# Designing a nanobody against phosphoenolpyruvate–glycerone phosphotransferase

The target is phosphoenolpyruvate–glycerone phosphotransferase from Caldanaerobius, possibly a single domain of it.

Target sequence: MVNIVLVSHSKKMAEGLQDLLYDMVKDSVRVVAVGGLEGDSLGTDAGRILNAIEEVYTDDGVVVITDLGSAVVSAQMAINMIEDEKKRNNVRIADCPFLEGAVAAVLEASIRGKIEDVLNAAQQARDYGKIV

Starting nanobody, numbered sequentially along the chain: EVQLVESGGGQVETGGSLRLSCQASGSIFSRLGLAWFRQRPGKEREFVATIDSDNGVTTYGSSVKGRFTISRDNAKSTVYLQMNSLKPEDTAVYYCYAAGVTFQSWGQGTQVTVSS

Predicted starting complex, target first:
Amino acid sequence: MVNIVLVSHSKKMAEGLQDLLYDMVKDSVRVVAVGGLEGDSLGTDAGRILNAIEEVYTDDGVVVITDLGSAVVSAQMAINMIEDEKKRNNVRIADCPFLEGAVAAVLEASIRGKIEDVLNAAQQARDYGKIV
Amino acid sequence: EVQLVESGGGQVETGGSLRLSCQASGSIFSRLGLAWFRQRPGKEREFVATIDSDNGVTTYGSSVKGRFTISRDNAKSTVYLQMNSLKPEDTAVYYCYAAGVTFQSWGQGTQVTVSS
């Protein structure tokens, strides 16, 4: 099962999205929220992102979804902190909107999509508007 | 893209200190995530230290925490690694690493040798 790590500068934002995704897929996909610094301070921490990745890692892979572009830098750093090359290559950042991409990602993962399918689903969310 | 050039490596005795420097070329230095990694003989590359571009938060590998300090000087486009209380186990090639939103860059590495 591909699992999801949510990275936000705001802990509350990541946890709020985690709650929404849990309502949609329950325990069928593990979703871990990471964000903020010590206390309620805003920011990202590559060490905390690494811990979240390790918590949910399986050989099916992990998809990381971030709020702002600067969180991508912290997520990329965390991935490079992984010593095992096979594991490091099996953790991927999706280039997608935070909320819409995460919804698409967990839905695809919940039907046992492979990591490339999950990434593609998340990235396709860039094209969806809310007003039809 | 950025080019990264490390310096400051060399030989030092157990308990000694060294300061590594990594100078980056390019106008976006202040927006980069910066880190040091090392590769010990016969081992895979391992994380040493990082300093965040946005908030300055530092993170250290467990084997170096308390002994090594990462810092940056945006005016000089330089990241440093102060290595104190060096041990033979710290012998490695040390690599500077930079990450932006769309790219990663590695330096060529600098050798640090800690003698017993």
């Amino acid at each position: 099962m591909v699992n999801i790590v949510l990275v936000s500068h705001s802990k509350k934002m990541a946890e709020g999205l985690q709650d929404l995704l849990y309502d949609m897929v329950k325990d069928s996909v593990r979703v871990v929220a990471v964000g903020g610094l010590e206390g309620d301070s805003l920011g990202t921490d590559a060490g905390r992102i690494l811990n979240a990745i390790e918590e949910v890692y399986t050989d099916d892979g992990v998809v990381v979804i971030t709020d702002l572009g600067s969180a991508v830098v912290s997520a990329q750093m965390a991935i490079n902190m992984i010593e095992d090359e096979k594991k490091r290559n099996n953790v991927r950042i999706a280039d997608c909107p935070f909320l819409e991409g995460a919804v698409a990602a967990v839905l695809e993962a919940s039907i046992r999509g492979k990591i490339e399918d999950v990434l593609n689903a998340a990235q396709q969310a860039r094209d969806y508007g809310k007003i039809v | 893209e950025v080019q990264l050039v490390e310096s400051g490596g060399g030989q030092v005795e157990t308990g000694g200190s060294l300061r590594l420097s990594c100078q980056a070329s390019g106008s976006i230095f202040s927006r980069l995530g910066l880190a040091w990694f090392r590769q010990r003989p016969g081992k895979e590359r391992e994380f040493v230290a990082t300093i965040d571009s946005d908030n300055g938060v530092t993170t250290y590998g467990s084997s170096v925490k308390g002994r090594f300090t990462i810092s940056r000087d945006n005016a000089k486009s330089t990241v440093y690694l102060q290595m104190n209380s060096l041990k033979p186990e710290d012998t490695a090639v040390y690599y500077c690493y930079a990450a932006g939103v769309t790219f990663q860059s590695w330096g060529q590495g600098t050798q640090v040798t800690v003698s017993s």

All structures here are modeled, so every effect on binding is a prediction and not a measurement.

1. With the starting nanobody as the current lead, what does D54T in CDR2 do? Result: Predicted affinity is lower. The binder's D54 hydrogen-bonds to target S70, whereas the variant finds no reliable binding pose. Threonine can also form hydrogen bonds, but it is uncharged and branches near the backbone, so it may not reproduce the aspartate's geometry.

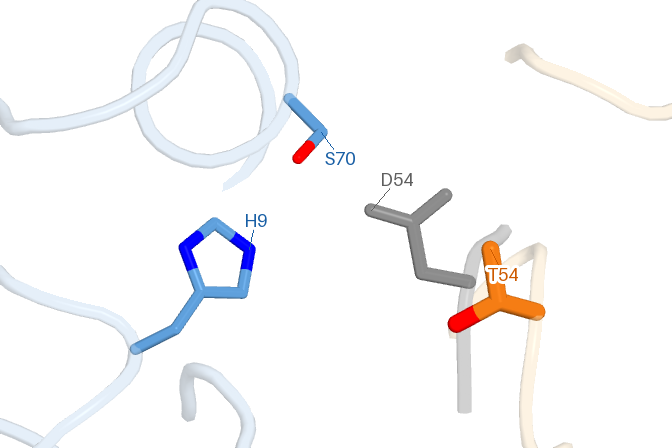
D54T is overlaid on the earlier pose near target H9 and S70, with the old side chain gray, the new one orange and target residues blue. The close-ups each come from a single predicted structure, whose polar contacts are dashed; some don't hold up in repeat predictions, and the text doesn't count them.

2. How does T50L in CDR2 fare? Result: The mutation is predicted to be damaging. The binder's T50 rests against target M77, and with leucine the model cannot settle on a complex. A hydrophobic side chain is a natural partner for methionine, but this one may be too large for the space.

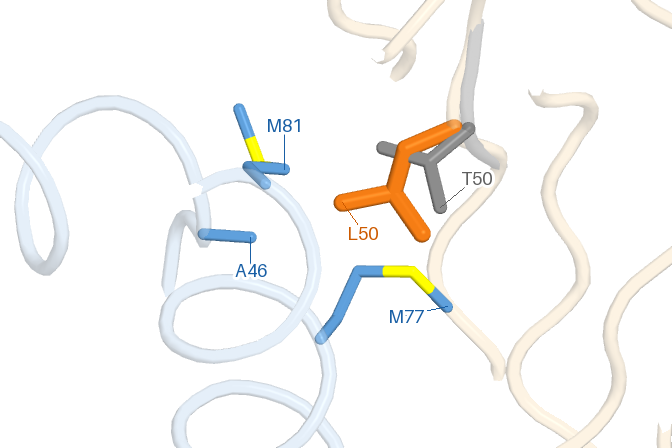
T50L is overlaid on the earlier pose beside target A46, M77 and M81.

3. What about T50S at the same position? Result: It is predicted to be tolerated, with about the same affinity, and the current lead stays. Serine keeps the packing against target M77. Threonine's methyl group therefore seems dispensable, and small size may matter more.

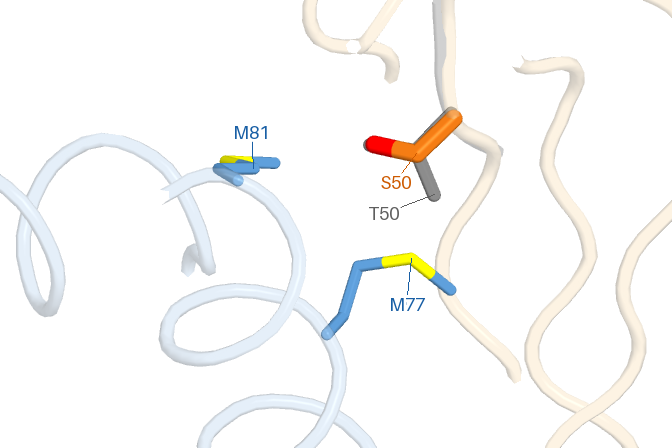
T50S is shown with target M77 and M81.

4. What happens when A35I in CDR1 is paired with T50E? Result: The pair lowers predicted affinity. Both original binder residues lie against target M77, and the variant has no dependable pose. Added bulk or a charge beside the methionine could be responsible, but this step cannot separate the mutations.

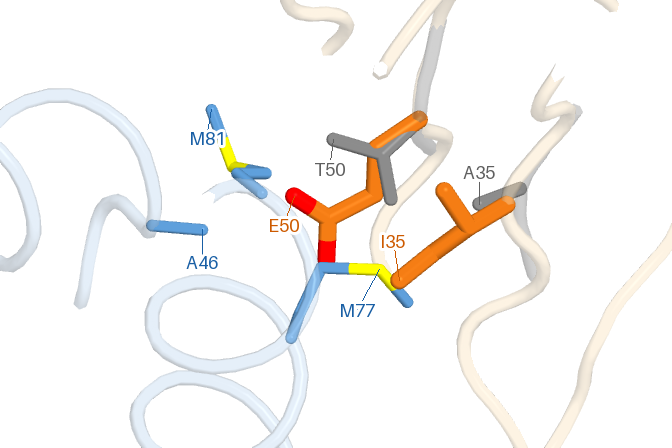
T50E and A35I are overlaid on the earlier pose near target A46, M77 and M81.

5. How does A35R do on its own? Result: Predicted affinity falls. The binder's small alanine fits against target M77, while arginine leaves the complex without a clear arrangement. A long, charged side chain probably suits this close, nonpolar contact poorly.

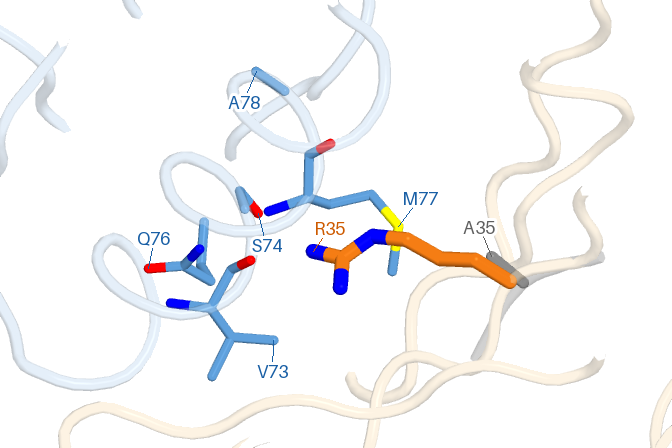
A35R is overlaid on the earlier pose among target V73, S74, Q76, M77 and A78.

6. What follows from L34I in CDR1 together with V101M in CDR3? Result: The combination is predicted to be damaging. In the current lead, L34 only grazes target M77, and V101 sits against target G69. The variant yields no trustworthy pose. Both swaps stay hydrophobic, which points to shape as the problem, though either could be the cause.

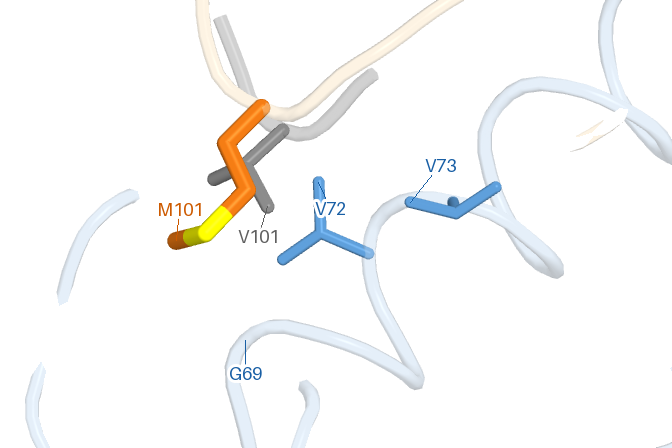
V101M is overlaid on the earlier pose near target G69, V72 and V73.

7. What is the effect of D52T in CDR2 with Q104L in CDR3? Result: Predicted affinity is lower. The binder's D52 hydrogen-bonds to target S74, while its Q104 lies against target Q76 and hydrogen-bonds to target N80. No stable placement emerges for the variant. Leucine's side chain cannot make the bond to N80, a plausible cost that this pair does not isolate.

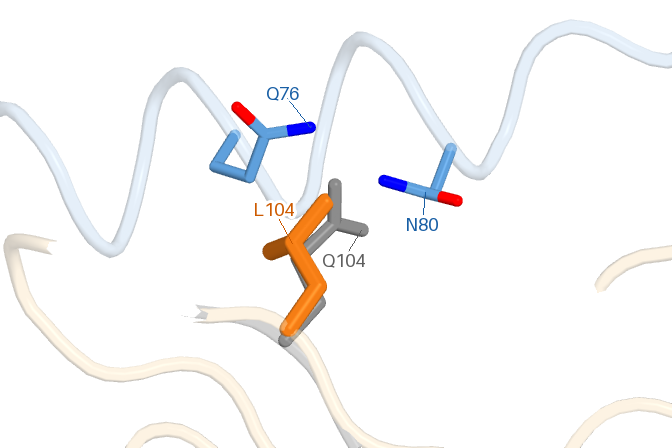
Q104L is overlaid on the earlier pose beside target Q76 and N80.

8. How does D52Y fare alone? Result: Tyrosine is predicted to be damaging. The aspartate's hydrogen bond to target S74 gives way to a complex the model cannot place with assurance. A rigid aromatic ring may be too bulky for this spot.

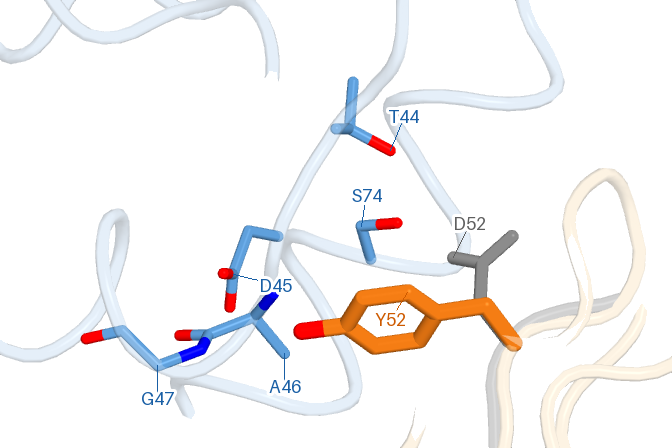
D52Y is overlaid on the earlier pose among target T44, D45, A46, G47 and S74.

9. What do D52E and the CDR3 mutation A99V do together? Result: Predicted affinity is higher, and the design with both becomes the current lead. The longer glutamate keeps the hydrogen bond to target S74 and adds one to the backbone of target A46, although it comes near the like charge of target D45. Binder A99 only brushed target V73, whereas valine packs against target Q76. Better reach and fuller packing could both contribute.

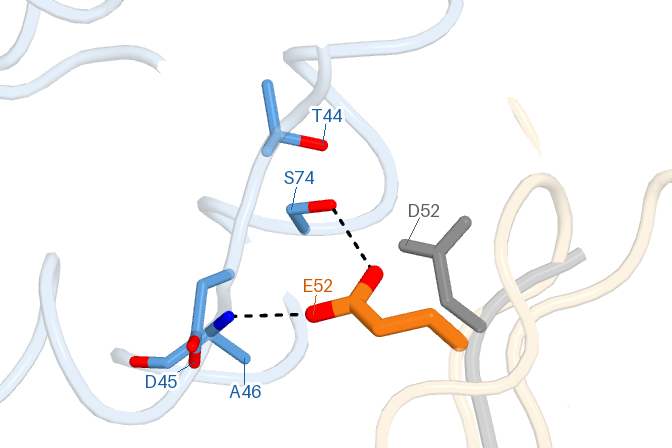
D52E is shown with target T44, D45, A46 and S74.

10. What does G100P in CDR3 do? Result: Predicted affinity drops sharply. The binder's glycine hardly meets target V73, yet with proline there is no reliable pose. So slight a contact does not explain the loss. Proline restricts the backbone and may forbid a loop shape that glycine allows.

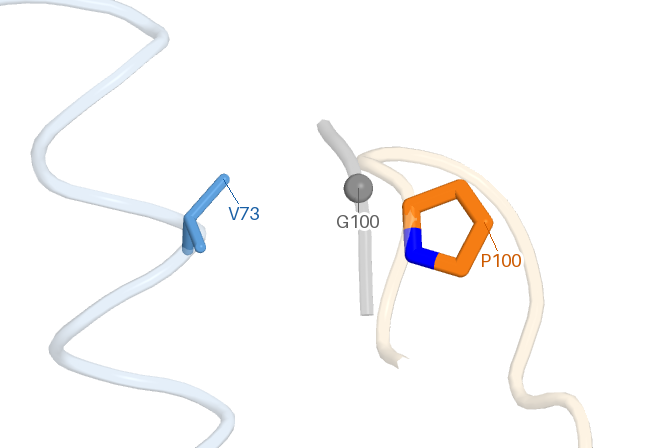
G100P is overlaid on the earlier pose next to target V73.

11. How does Y97Q in CDR3 change things? Result: It is predicted to be strongly advantageous and is carried into the current lead. Tyrosine packs against target M77 and hydrogen-bonds to target N80, and glutamine keeps only the hydrogen bond. Elsewhere, binder V99 gains packing against target V73 and M77, and binder T50 against target M81, while binder A35 loses its contact with M77. Removing the ring may let the neighboring side chains settle more closely onto the helix.

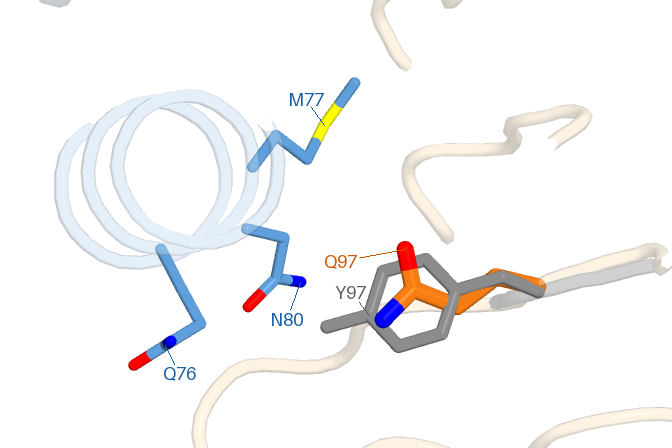
Y97Q is shown with target Q76, M77 and N80.

12. What comes of reversing a charge with R31D in CDR1? Result: Predicted affinity rises, and this variant becomes the current lead. The arginine has no consistent target contact, and the aspartate only skims target V73. The contacts do not explain the gain, though an indirect effect on the loop is possible.

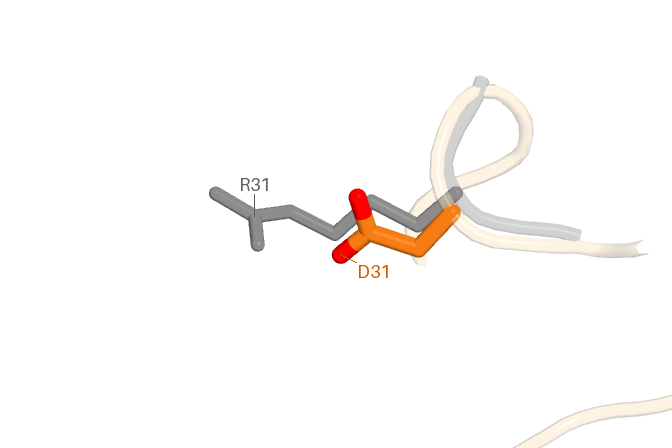
R31D is shown with no target residue near enough to draw.

13. What is the effect of Q104I? Result: This mutation is predicted to be severely damaging. Isoleucine still packs against target Q76 but loses glutamine's hydrogen bond to target N80. Farther away, binder V57 loses contact with target D45, and binder T59 with target M81. The polar bond may help hold the whole nanobody in position, which would also fit the leucine variant in step 7.

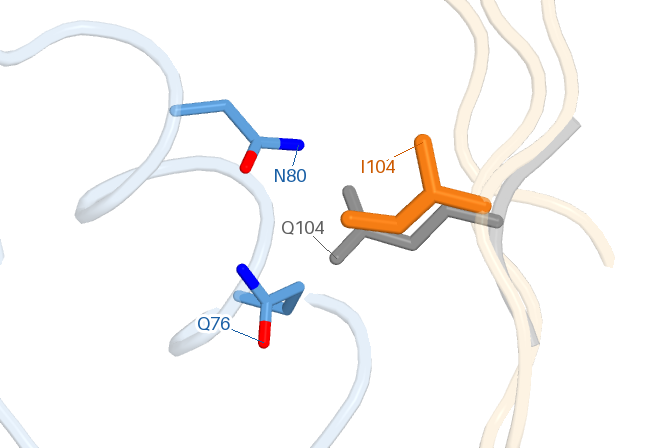
Q104I is shown with target Q76 and N80.

14. How do E52T and N55Y fare together in CDR2? Result: The pair is predicted to be tolerated, leaving affinity about level and the current lead in place. Threonine gives up the hydrogen bonds to target A46 and S74, sheds the like charge near target D45, and only lightly touches target T44, A46, S74 and M77. The binder's N55 lies against target L37 and bonds to the backbone of target T44, while tyrosine instead packs against target L42 and G43. Binder D54 gains hydrogen bonds to T44, including its backbone. These new contacts may offset the lost ones.

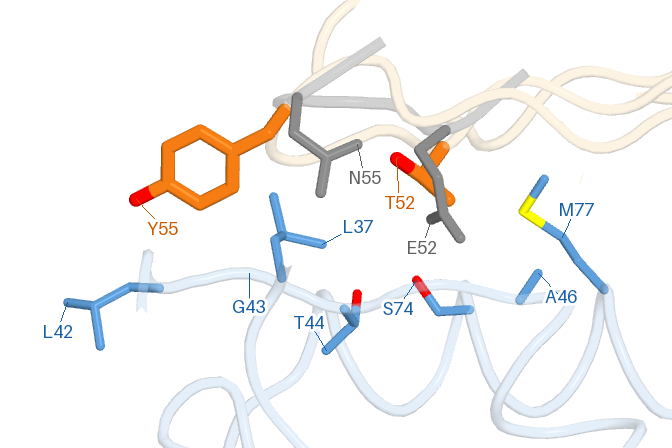
E52T and N55Y are shown with target L37, L42, G43, T44, A46, S74 and M77.

15. What happens with V99A, which restores the starting residue? Result: Predicted affinity is much lower. The binder's valine packs against target V73, Q76 and M77, and with alanine the model finds no dependable pose. This isolates one mutation from step 9 and shows that valine matters in the current lead, probably by filling space that alanine leaves empty.

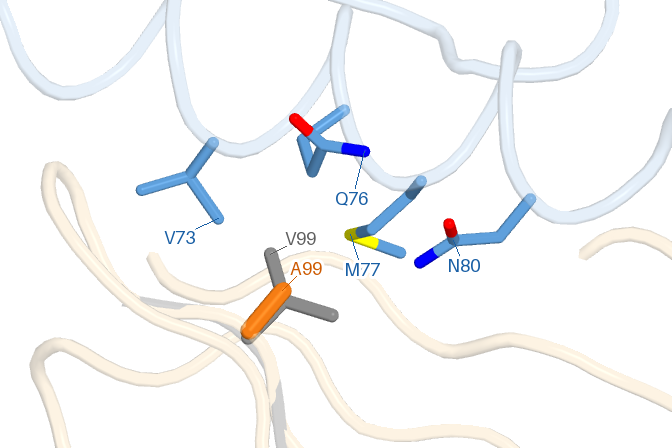
V99A is shown with target V73, Q76, M77 and N80.

16. What does G33R in CDR1 do alongside E52Q? Result: Together they are predicted to be very damaging. The binder's G33 just grazes target V73 and M77, its E52 bonds to target S74 and the A46 backbone, and the variant has no settled pose. Arginine may crowd the helix, or the amide may replace the carboxylate poorly. This step cannot tell which.

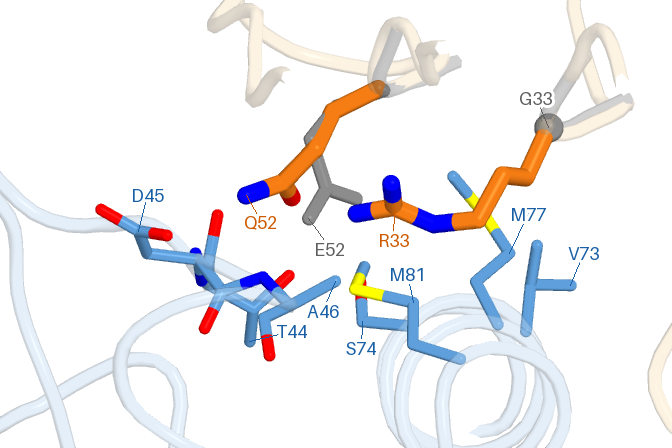
E52Q and G33R are overlaid on the earlier pose near target T44, D45, A46, V73, S74, M77 and M81.

17. How does T50R fare? Result: Predicted affinity falls steeply. The binder's threonine now packs against target M77 and M81, and arginine leaves no convincing complex. With serine tolerated and the leucine and glutamate variants worse, the simplest inference is that this position has room only for a small side chain.

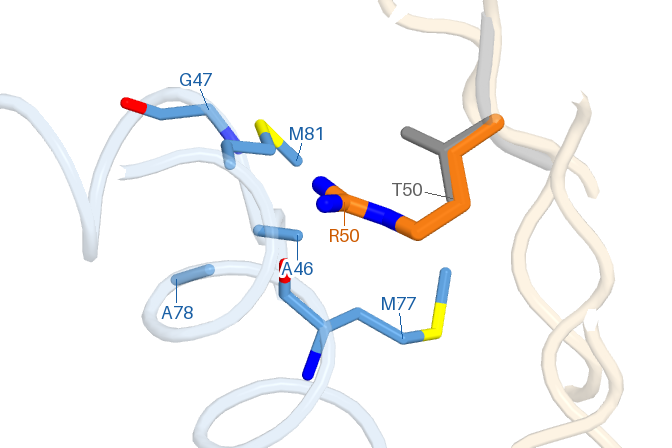
T50R is overlaid on the earlier pose among target A46, G47, M77, A78 and M81.

18. What do E52I and T59R do together in CDR2? Result: Predicted affinity is far lower. Isoleucine packs against target A46 but lacks glutamate's hydrogen bonds. Arginine keeps the contact that binder T59 makes with target M81 and adds one with target G47. Meanwhile, binder T50 loses its packing against both methionines, and framework E46 moves away from the like charge of target E83. The lost bonds and packing seem to outweigh the gains, though neither mutation can be singled out.

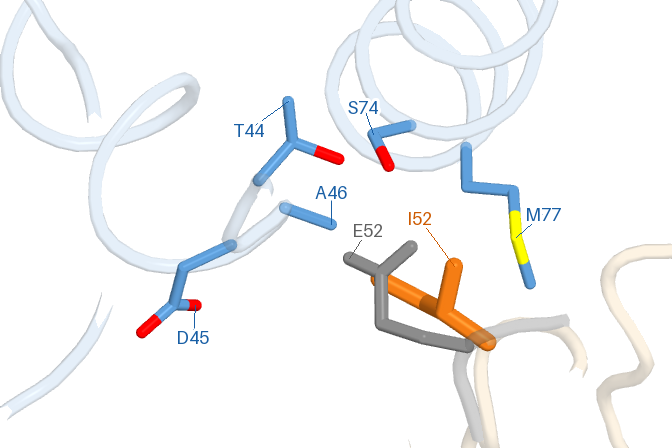
E52I is shown with target T44, D45, A46, S74 and M77.

The best design is the one from step 12. It carries R31D, D52E, Y97Q and A99V, and its predicted affinity is far higher than that of the starting nanobody.

Final sequence: EVQLVESGGGQVETGGSLRLSCQASGSIFSDLGLAWFRQRPGKEREFVATIESDNGVTTYGSSVKGRFTISRDNAKSTVYLQMNSLKPEDTAVYYCQAVGVTFQSWGQGTQVTVSS

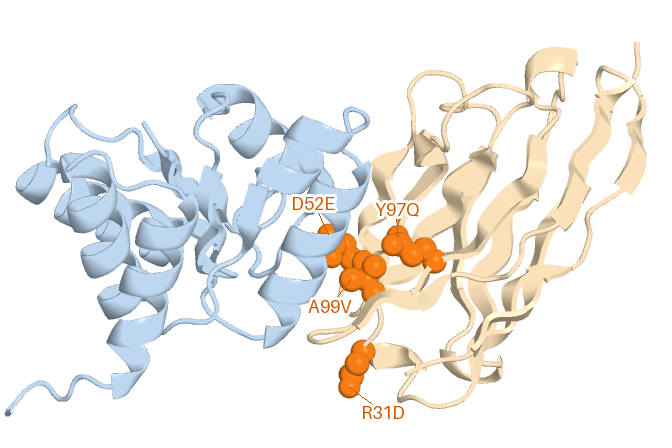
The final complex is shown with the target pale blue, the binder pale orange and the side chains that differ from the start as orange spheres.

The predictions favor a binder that fits closely against the target helix bearing V73, Q76, M77, N80 and M81. They favor valine over alanine at binder position 99, a small threonine or serine at 50 beside the methionines, and glutamines at 97 and 104 to hydrogen-bond with target N80. Binder F37, F47, T59 and V101 complete the modeled packing against target N80, M81 and G69, although their individual contributions are not isolated.

At the neighboring target loops, the predictions favor binder E52 bonding to target S74 and the A46 backbone, with binder N55 and V57 against target L37. Threonine at 52 with tyrosine at 55 is a comparable alternative. Aspartate is favored over arginine at binder position 31, for reasons the contacts leave open.

The binder changes they disfavor are large side chains at 35 and 50, tyrosine at 52, threonine at 54, proline at 100 and a nonpolar replacement for Q104. Around target M77, the predicted preference is for side chains of modest size that fill the space and preserve the hydrogen bonds to target N80.